Q: Which surface does this 63-residue minibinder cover on its target, an OmpA family protein from Fibrobacter sp.?

Target sequence: MTKHMTLMWVAIAVASLALAGCQKKVTKVEPIPEPPPPVVIEEPEPPPPPPPEPVVEDITGRLNELLLPLYFDFDRSDLKQEAISRLEMLASFLRDHPSVRLMAQGHADERGSSEYNMGLGENRSKSARSYLISYGISADRLEVTSYGEERLASFNCSEDDYCHGQNRRVDWQILAK

Starting binder: MSKAEEEYEKMAKFYEEYEKKYGKEAVEENLKELEKAIKEDGDFISEGFEEILEKLKEKFINR

Folding the sequences together gives this model.
């Protein structure tokens, strides 16, 4: 470390004092303390987690089986028999599990205008919800929305009605268990 | 029996058991909520559903 010290040994009487004055410039180093401490903010305030929910898996597994999509015919929002059969079972489950809340999400295939298909999806989700209400499920447990043609499950259907049929559906989202 | 009559009979049986479990007021409240949903959302549930609702109201509310 003393490489330049050796060189300066010869002019020590003068250079030393001059370096003291120059040193006032910054130099290098690091006296910079780390500033402040951080921060107290580093403790994220994690809200306490909600109490753990003990037995959720059995309910979730059963519920997911009941929440397979409901399918509709072209340009229709009335429930087909197979949708009715599933909704009967879902209604029974919902009566037995009053904490469960769902959102019905209506969809259309891509044919027609986006505005028309938004309304068609809305009517489909409302049909499913009203059926559940008819079997004793409170309306406030059931939200509805529509995605129209914006969330296709099957793409590039062209003239293939089976392909389009995959999009004419109501999906479900679990809002609470 | 027609599909609408079958559905009415299933729903009437459901509401008889529902009344035994939760009382008459619970049945009336649910049928009013259903009527409100149909009026606001429209008639997309199934063919003839409004007739089913009127029969249920006659049996469980207007008795």

A: It covers a mostly helical patch: the target's Lys126 to Tyr135, the turn leading to Ala139, and nearby Glu88 and Arg95. Residues numbered above 63 are the target's, and all mutations are in the binder. Every structure and binding effect here is computed, not measured. Each design is compared with the reference, the best so far.

Q: What does Leu34→Glu/Asp41→Glu do in helix 2?

A: Computed binding goes down sharply, and no reliable pose emerges. Leu34 lies against the target's Ile133 and Ser134, while Asp41 forms salt bridges with Lys126 and Arg129. Burying a charge at 34 may be costly, but the longer acid at 41 could also contribute.

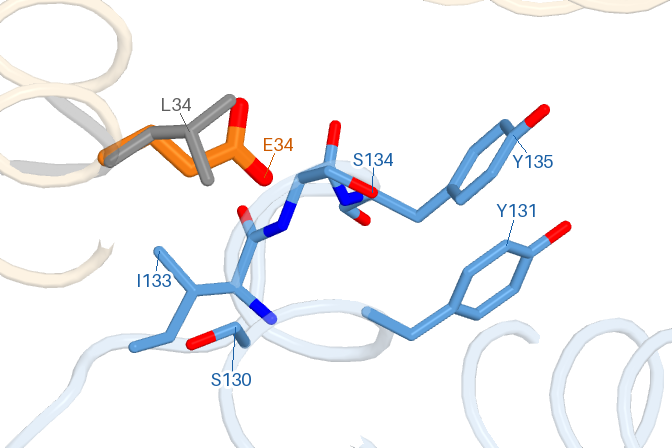
Leu34→Glu is overlaid on the reference pose near Ile133 and Ser134, with the old side chain gray, the new one orange and target residues blue. The close-ups each come from a single predicted structure, whose polar contacts are dashed; some don't hold up in repeat predictions, and the text doesn't count them.

Q: And Phe14→Tyr, in helix 1?

A: It scores far below the reference, with no dependable placement. Phe14 rests against the target's Arg95, Tyr135 and Gly136, a site that may have no room for an added hydroxyl.

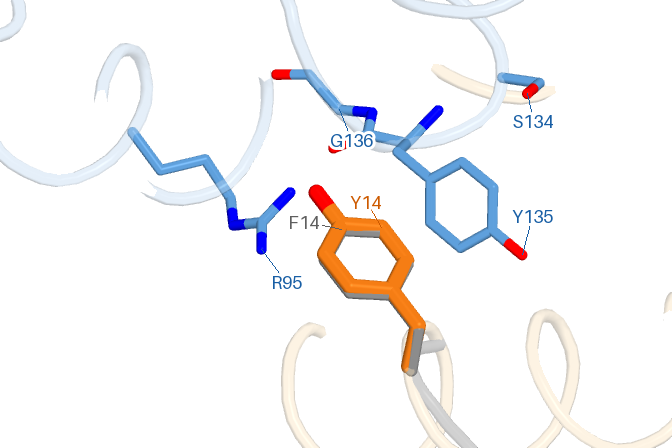
Phe14→Tyr is overlaid on the reference pose near Arg95, Tyr135 and Gly136.

Q: How does Glu7→Phe, earlier in that helix, fare?

A: It is predicted to weaken binding, and the pose becomes uncertain. Phenylalanine removes a like charge near the target's Glu88, but cannot make Glu7's hydrogen bond to Tyr135. The ring may suit this polar spot poorly.

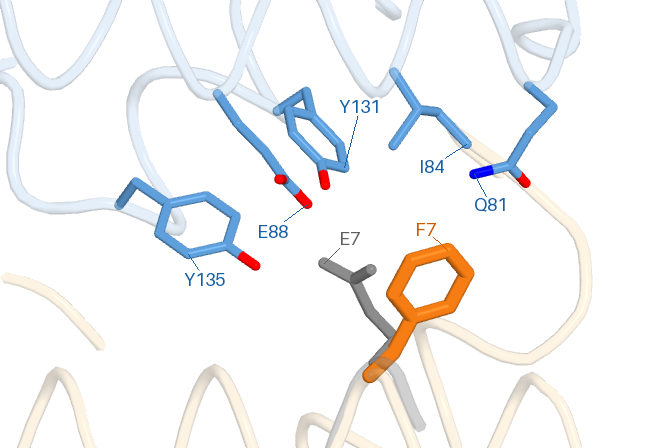
Glu7→Phe is shown with Glu88, Tyr131 and Tyr135.

Q: What about Phe14→Asn?

A: Computed binding goes down steeply, without a trustworthy pose. Small, polar asparagine probably cannot replace the ring's broad contact with the target's Arg95, Tyr135 and Gly136.

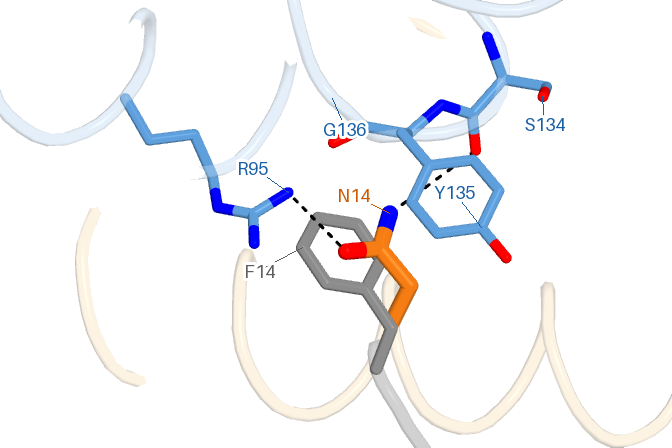
Phe14→Asn is shown with Arg95, Tyr135 and Gly136.

Q: What happens with Glu33→Trp/Ala37→Glu, in helix 2?

A: The pair scores far below the reference and has no settled pose. Glu33 touches the target's Ser138 and Ala139 and hydrogen-bonds to the Ala139 backbone, while Ala37 only grazes Ser130 and Ile133. Either larger replacement might crowd the interface.

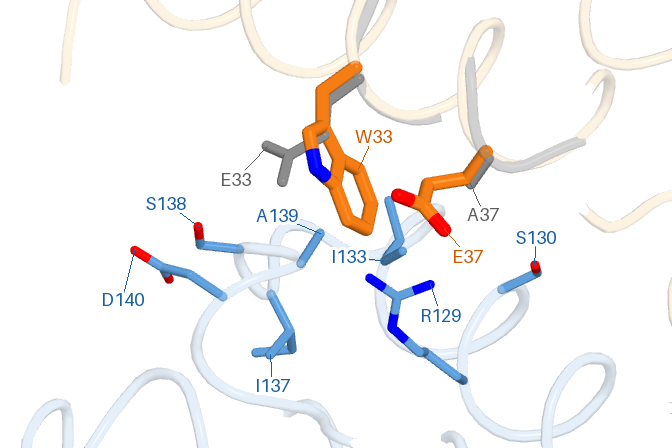
Glu33→Trp/Ala37→Glu is overlaid on the reference pose near Ser130, Ile133, Ser138 and Ala139.

Q: And Glu7→Tyr/Ala37→Gly?

A: This is predicted to weaken binding greatly, leaving the placement unclear. A ring again replaces the acid that bonds to the target's Tyr135, and glycine may loosen helix 2. Their effects cannot be separated.

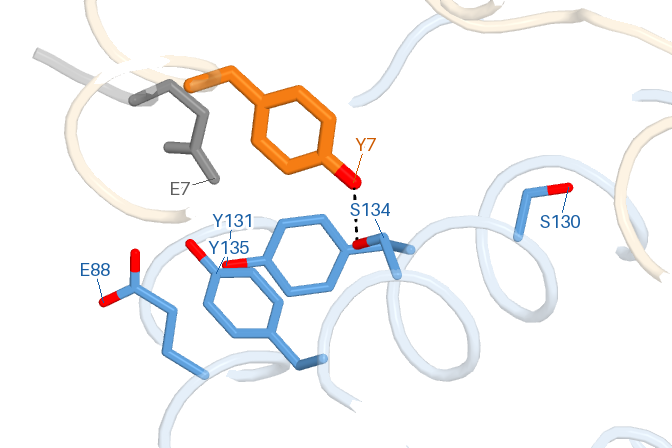
Glu7→Tyr is shown with Glu88, Tyr131 and Tyr135.

Q: What does reversing a charge with Glu33→Lys do?

A: Computed binding goes down, and the pose is unreliable. Lysine cannot accept a hydrogen bond as glutamate does, so the link to the target's Ala139 backbone is probably lost.

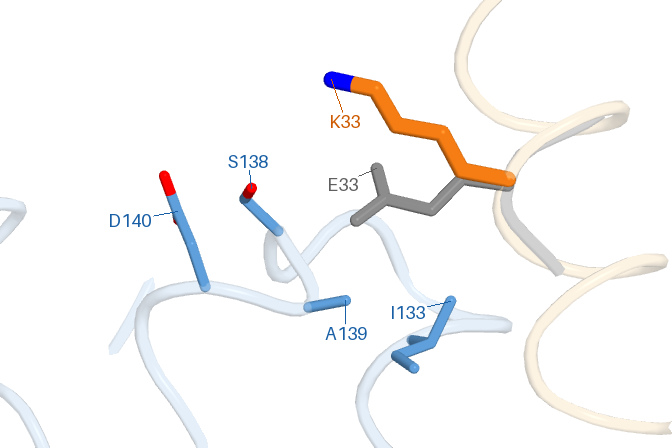
Glu33→Lys is overlaid on the reference pose near Ser138, Ala139 and Asp140.

Q: How about Glu25→Asp, in helix 2?

A: It scores about level with the reference. Neither acid makes lasting contact with the target, which may explain the tolerance. The binder's Phe44 gains packing against Ser127, but the mutation is not kept.

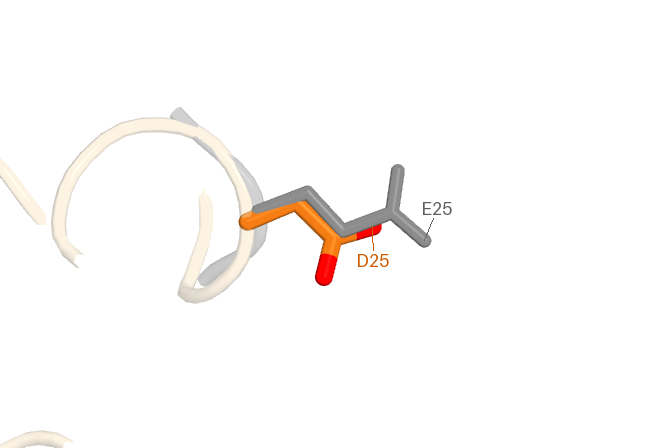
Glu25→Asp is shown with no target residue close enough to draw.

Q: And Met11→Val, in helix 1?

A: Computed binding goes down a long way, with no convincing pose. Met11 lies on the target's Ser134 and Tyr135. Valine may be too short to reach them, and its branching is less favorable in a helix.

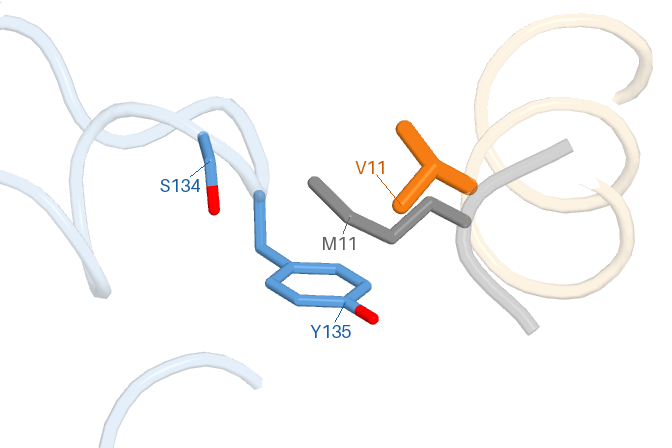
Met11→Val is shown with Ser134 and Tyr135.

Q: What comes of Met11→Phe/Glu33→Asp?

A: It scores above the reference and takes its place. Phe11 covers the target's Ser134 and Tyr135 as methionine did, perhaps more fully. Asp33 keeps the bond to the Ala139 backbone with less packing. Elsewhere, the binder's Tyr18 gains contact with Arg95 and Phe44 with Lys126 and Ser127, while Glu7 loses its bond to Tyr135. Both mutations carry forward, and neither can be credited alone.

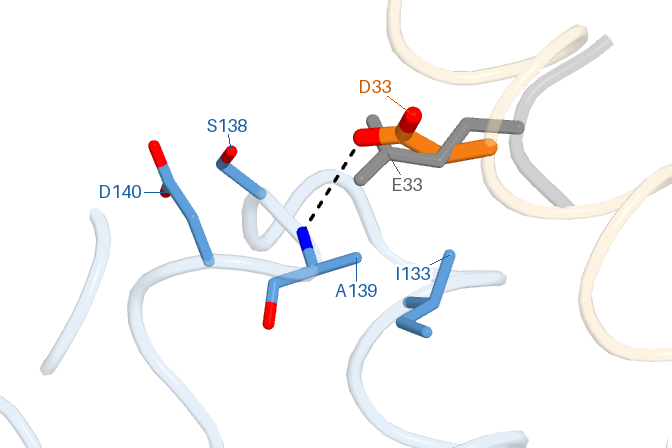
Glu33→Asp is shown with Ile133, Ser138 and Ala139.

Q: From there, what does Lys10→Tyr do in helix 1?

A: It is predicted to weaken binding severely, and no firm pose remains. Lys10 makes a salt bridge with the target's Glu88 and a hydrogen bond to Tyr135. Neutral tyrosine cannot replace the charge pairing, which probably matters.

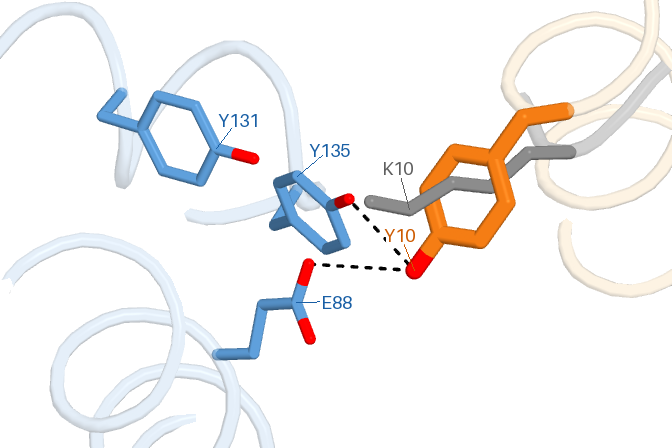
Lys10→Tyr is shown with Glu88, Tyr131 and Tyr135.

Q: And Phe11→Gly/Phe44→Gln?

A: The design scores far below the reference, its placement unresolved. Glycine removes the ring covering the target's Ser134 and Tyr135. Glutamine makes loop position 44 polar, where phenylalanine lay on Asn123, Lys126 and Ser127. Either loss could be responsible.

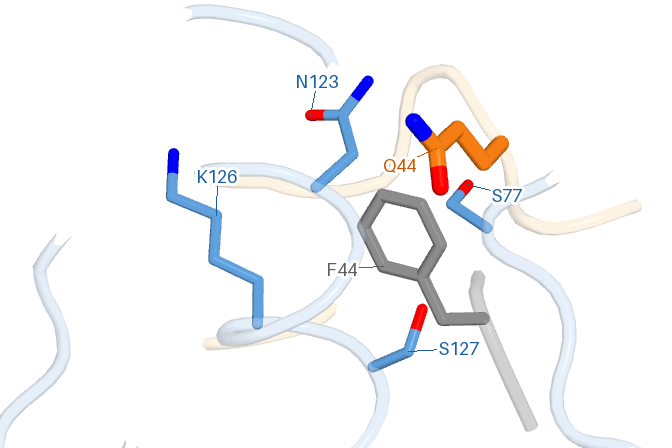
Phe44→Gln is overlaid on the reference pose near Asn123, Lys126 and Ser127.

Q: What about Phe44→Leu?

A: Computed binding goes up, making this the reference. Leucine gives up contact with the target's Asn123 but stays against Lys126 and Ser127, and its backbone hydrogen-bonds to Ser127. A smaller hydrophobic side chain may let the loop sit more snugly.

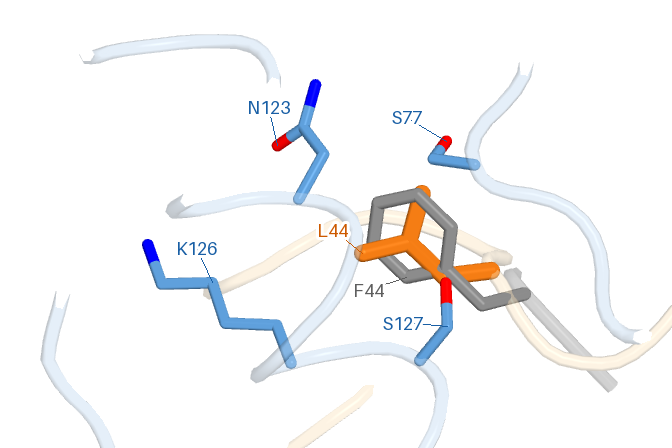
Phe44→Leu is shown with Asn123, Lys126 and Ser127.

Q: How does Tyr22→Ser/Phe49→Lys, in helices 1 and 3, fare?

A: It scores far below the reference. The original rings only brush the target's Arg95 and Ser134, respectively, and their replacements make no stable contact. Yet the binder's Tyr18 loses its hold on Arg95 and the Gly136 backbone, and Leu44 its packing on Ser127. One or both rings may support the binder's own fold.

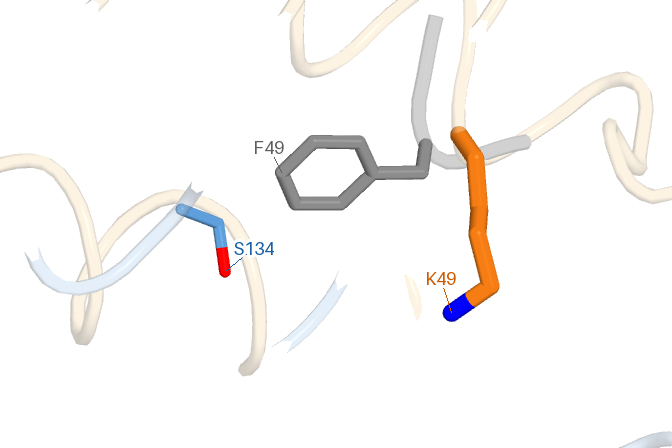
Phe49→Lys is shown with Ser134.

Q: And Tyr15→Phe/Leu44→Tyr, in helix 1 and the loop?

A: Computed binding goes down heavily, and the binder shifts. Phe15 touches the target's Ser134 but lacks the hydroxyl that bonded to its backbone. Tyr44 meets Ser77 instead of Lys126 and Ser127. The binder's Asp43 gains bonds to Arg129 and Ser130, but Phe14 and Tyr18 lose contacts with Gly136, and Asn30 its bond to Ile133. Either mutation might drive the shift.

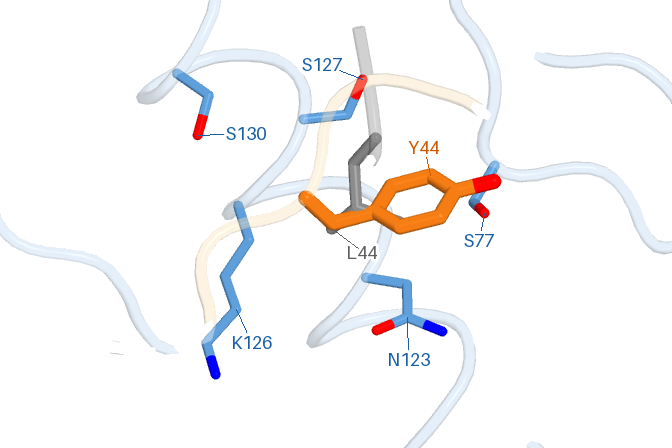
Leu44→Tyr is shown with Ser77, Lys126 and Ser127.

Q: What does Phe14→Met do?

A: It is predicted to weaken binding substantially. Methionine keeps contact with the target's Tyr135 but loses Arg95 and Gly136. Hydrophobicity alone seems insufficient without the flat ring.

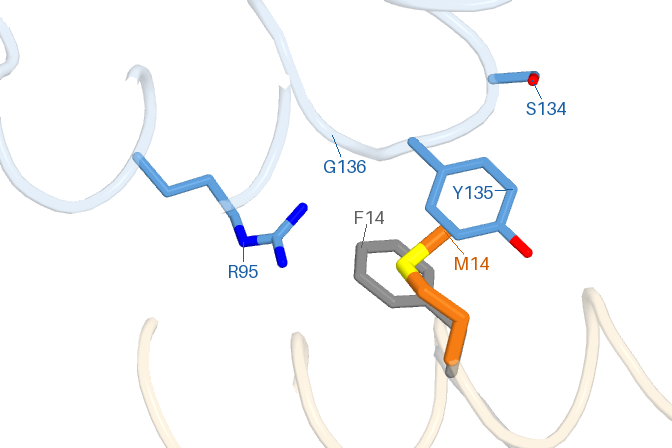
Phe14→Met is shown with Arg95, Tyr135 and Gly136.

Q: What about Phe14→Tyr/Asp33→Phe?

A: This scores far below the reference, with no credible pose. Tyr14 was already unfavorable alone in the starting design. Phe33 also removes the acid that bonds to the target's Ala139 backbone, though its share of the loss is unknown.

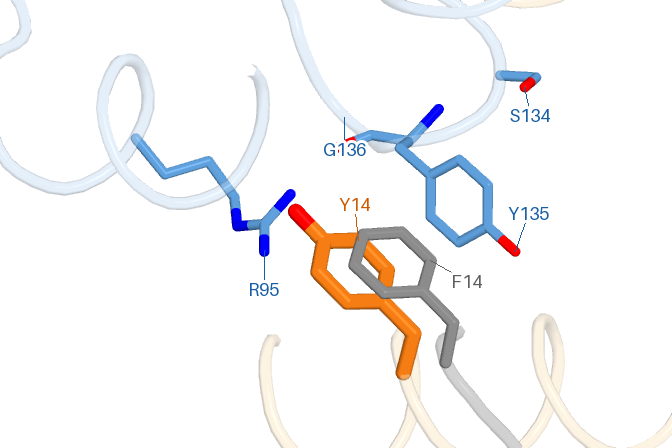
Phe14→Tyr is overlaid on the reference pose near Arg95, Tyr135 and Gly136.

Q: And Phe11→Tyr?

A: It is predicted to strengthen binding and becomes the reference. The ring still lies on the target's Ser134 and Tyr135, and a new hydrogen bond to Ser134 plausibly explains the gain. Here, unlike at position 14, the hydroxyl appears to find a partner.

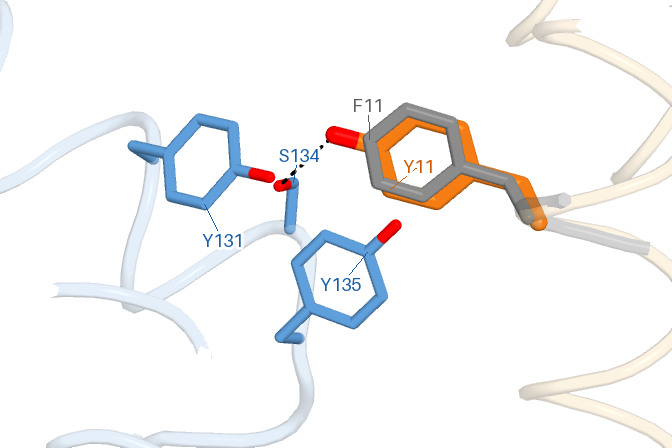
Phe11→Tyr is shown with Tyr131, Ser134 and Tyr135.

Q: What happens with Asp41→Gln?

A: Computed binding goes down sharply, and the pose is in doubt. Asp41 lies against the target's Lys126 and forms a salt bridge with it. Glutamine is neutral and longer, so both charge and fit may suffer.

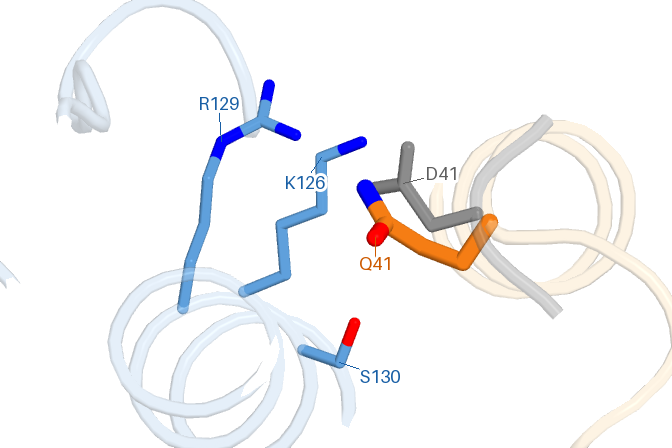
Asp41→Gln is overlaid on the reference pose near Lys126, Arg129 and Ser130.

Q: Which design is best overall?

A: The one carrying Met11→Tyr/Glu33→Asp/Phe44→Leu. It scores far above the start, and its interface is predicted with confidence.

Final binder: MSKAEEEYEKYAKFYEEYEKKYGKEAVEENLKDLEKAIKEDGDLISEGFEEILEKLKEKFINR

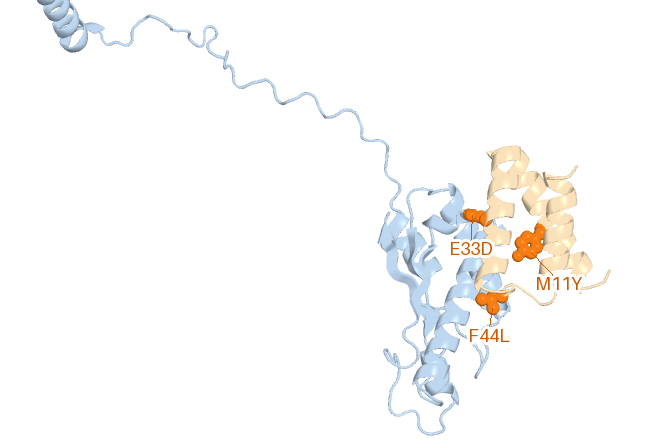
The final complex shows the target in pale blue, the binder in pale orange and side chains that differ from the start as orange spheres.

Q: What does this target want from a binder?

A: The predictions favor rings from helix 1 around the target's Ser134 to Gly136: tyrosine at binder position 11, to pack and hydrogen-bond, and phenylalanine at 14, reaching Arg95. They also favor Lys10 opposite Glu88, Asp41 opposite Lys126, an acid at 33 for the Ala139 backbone, and leucine at 44 against Lys126 and Ser127.

Other binder contacts in the final model are not tested individually. Tyr15, Tyr18 and Asn30 bond to the target's backbone, Lys21 pairs with Asp96, Leu34 covers Ile133 and Ser134, and Ile45 covers Ser130 and Tyr131.

The predictions argue against valine at 11, tyrosine, asparagine or methionine at 14, phenylalanine at 7, lysine at 33, and neutralizing Lys10 or Asp41. They also suggest caution in replacing Tyr22 and Phe49 together, however little those rings touch the target.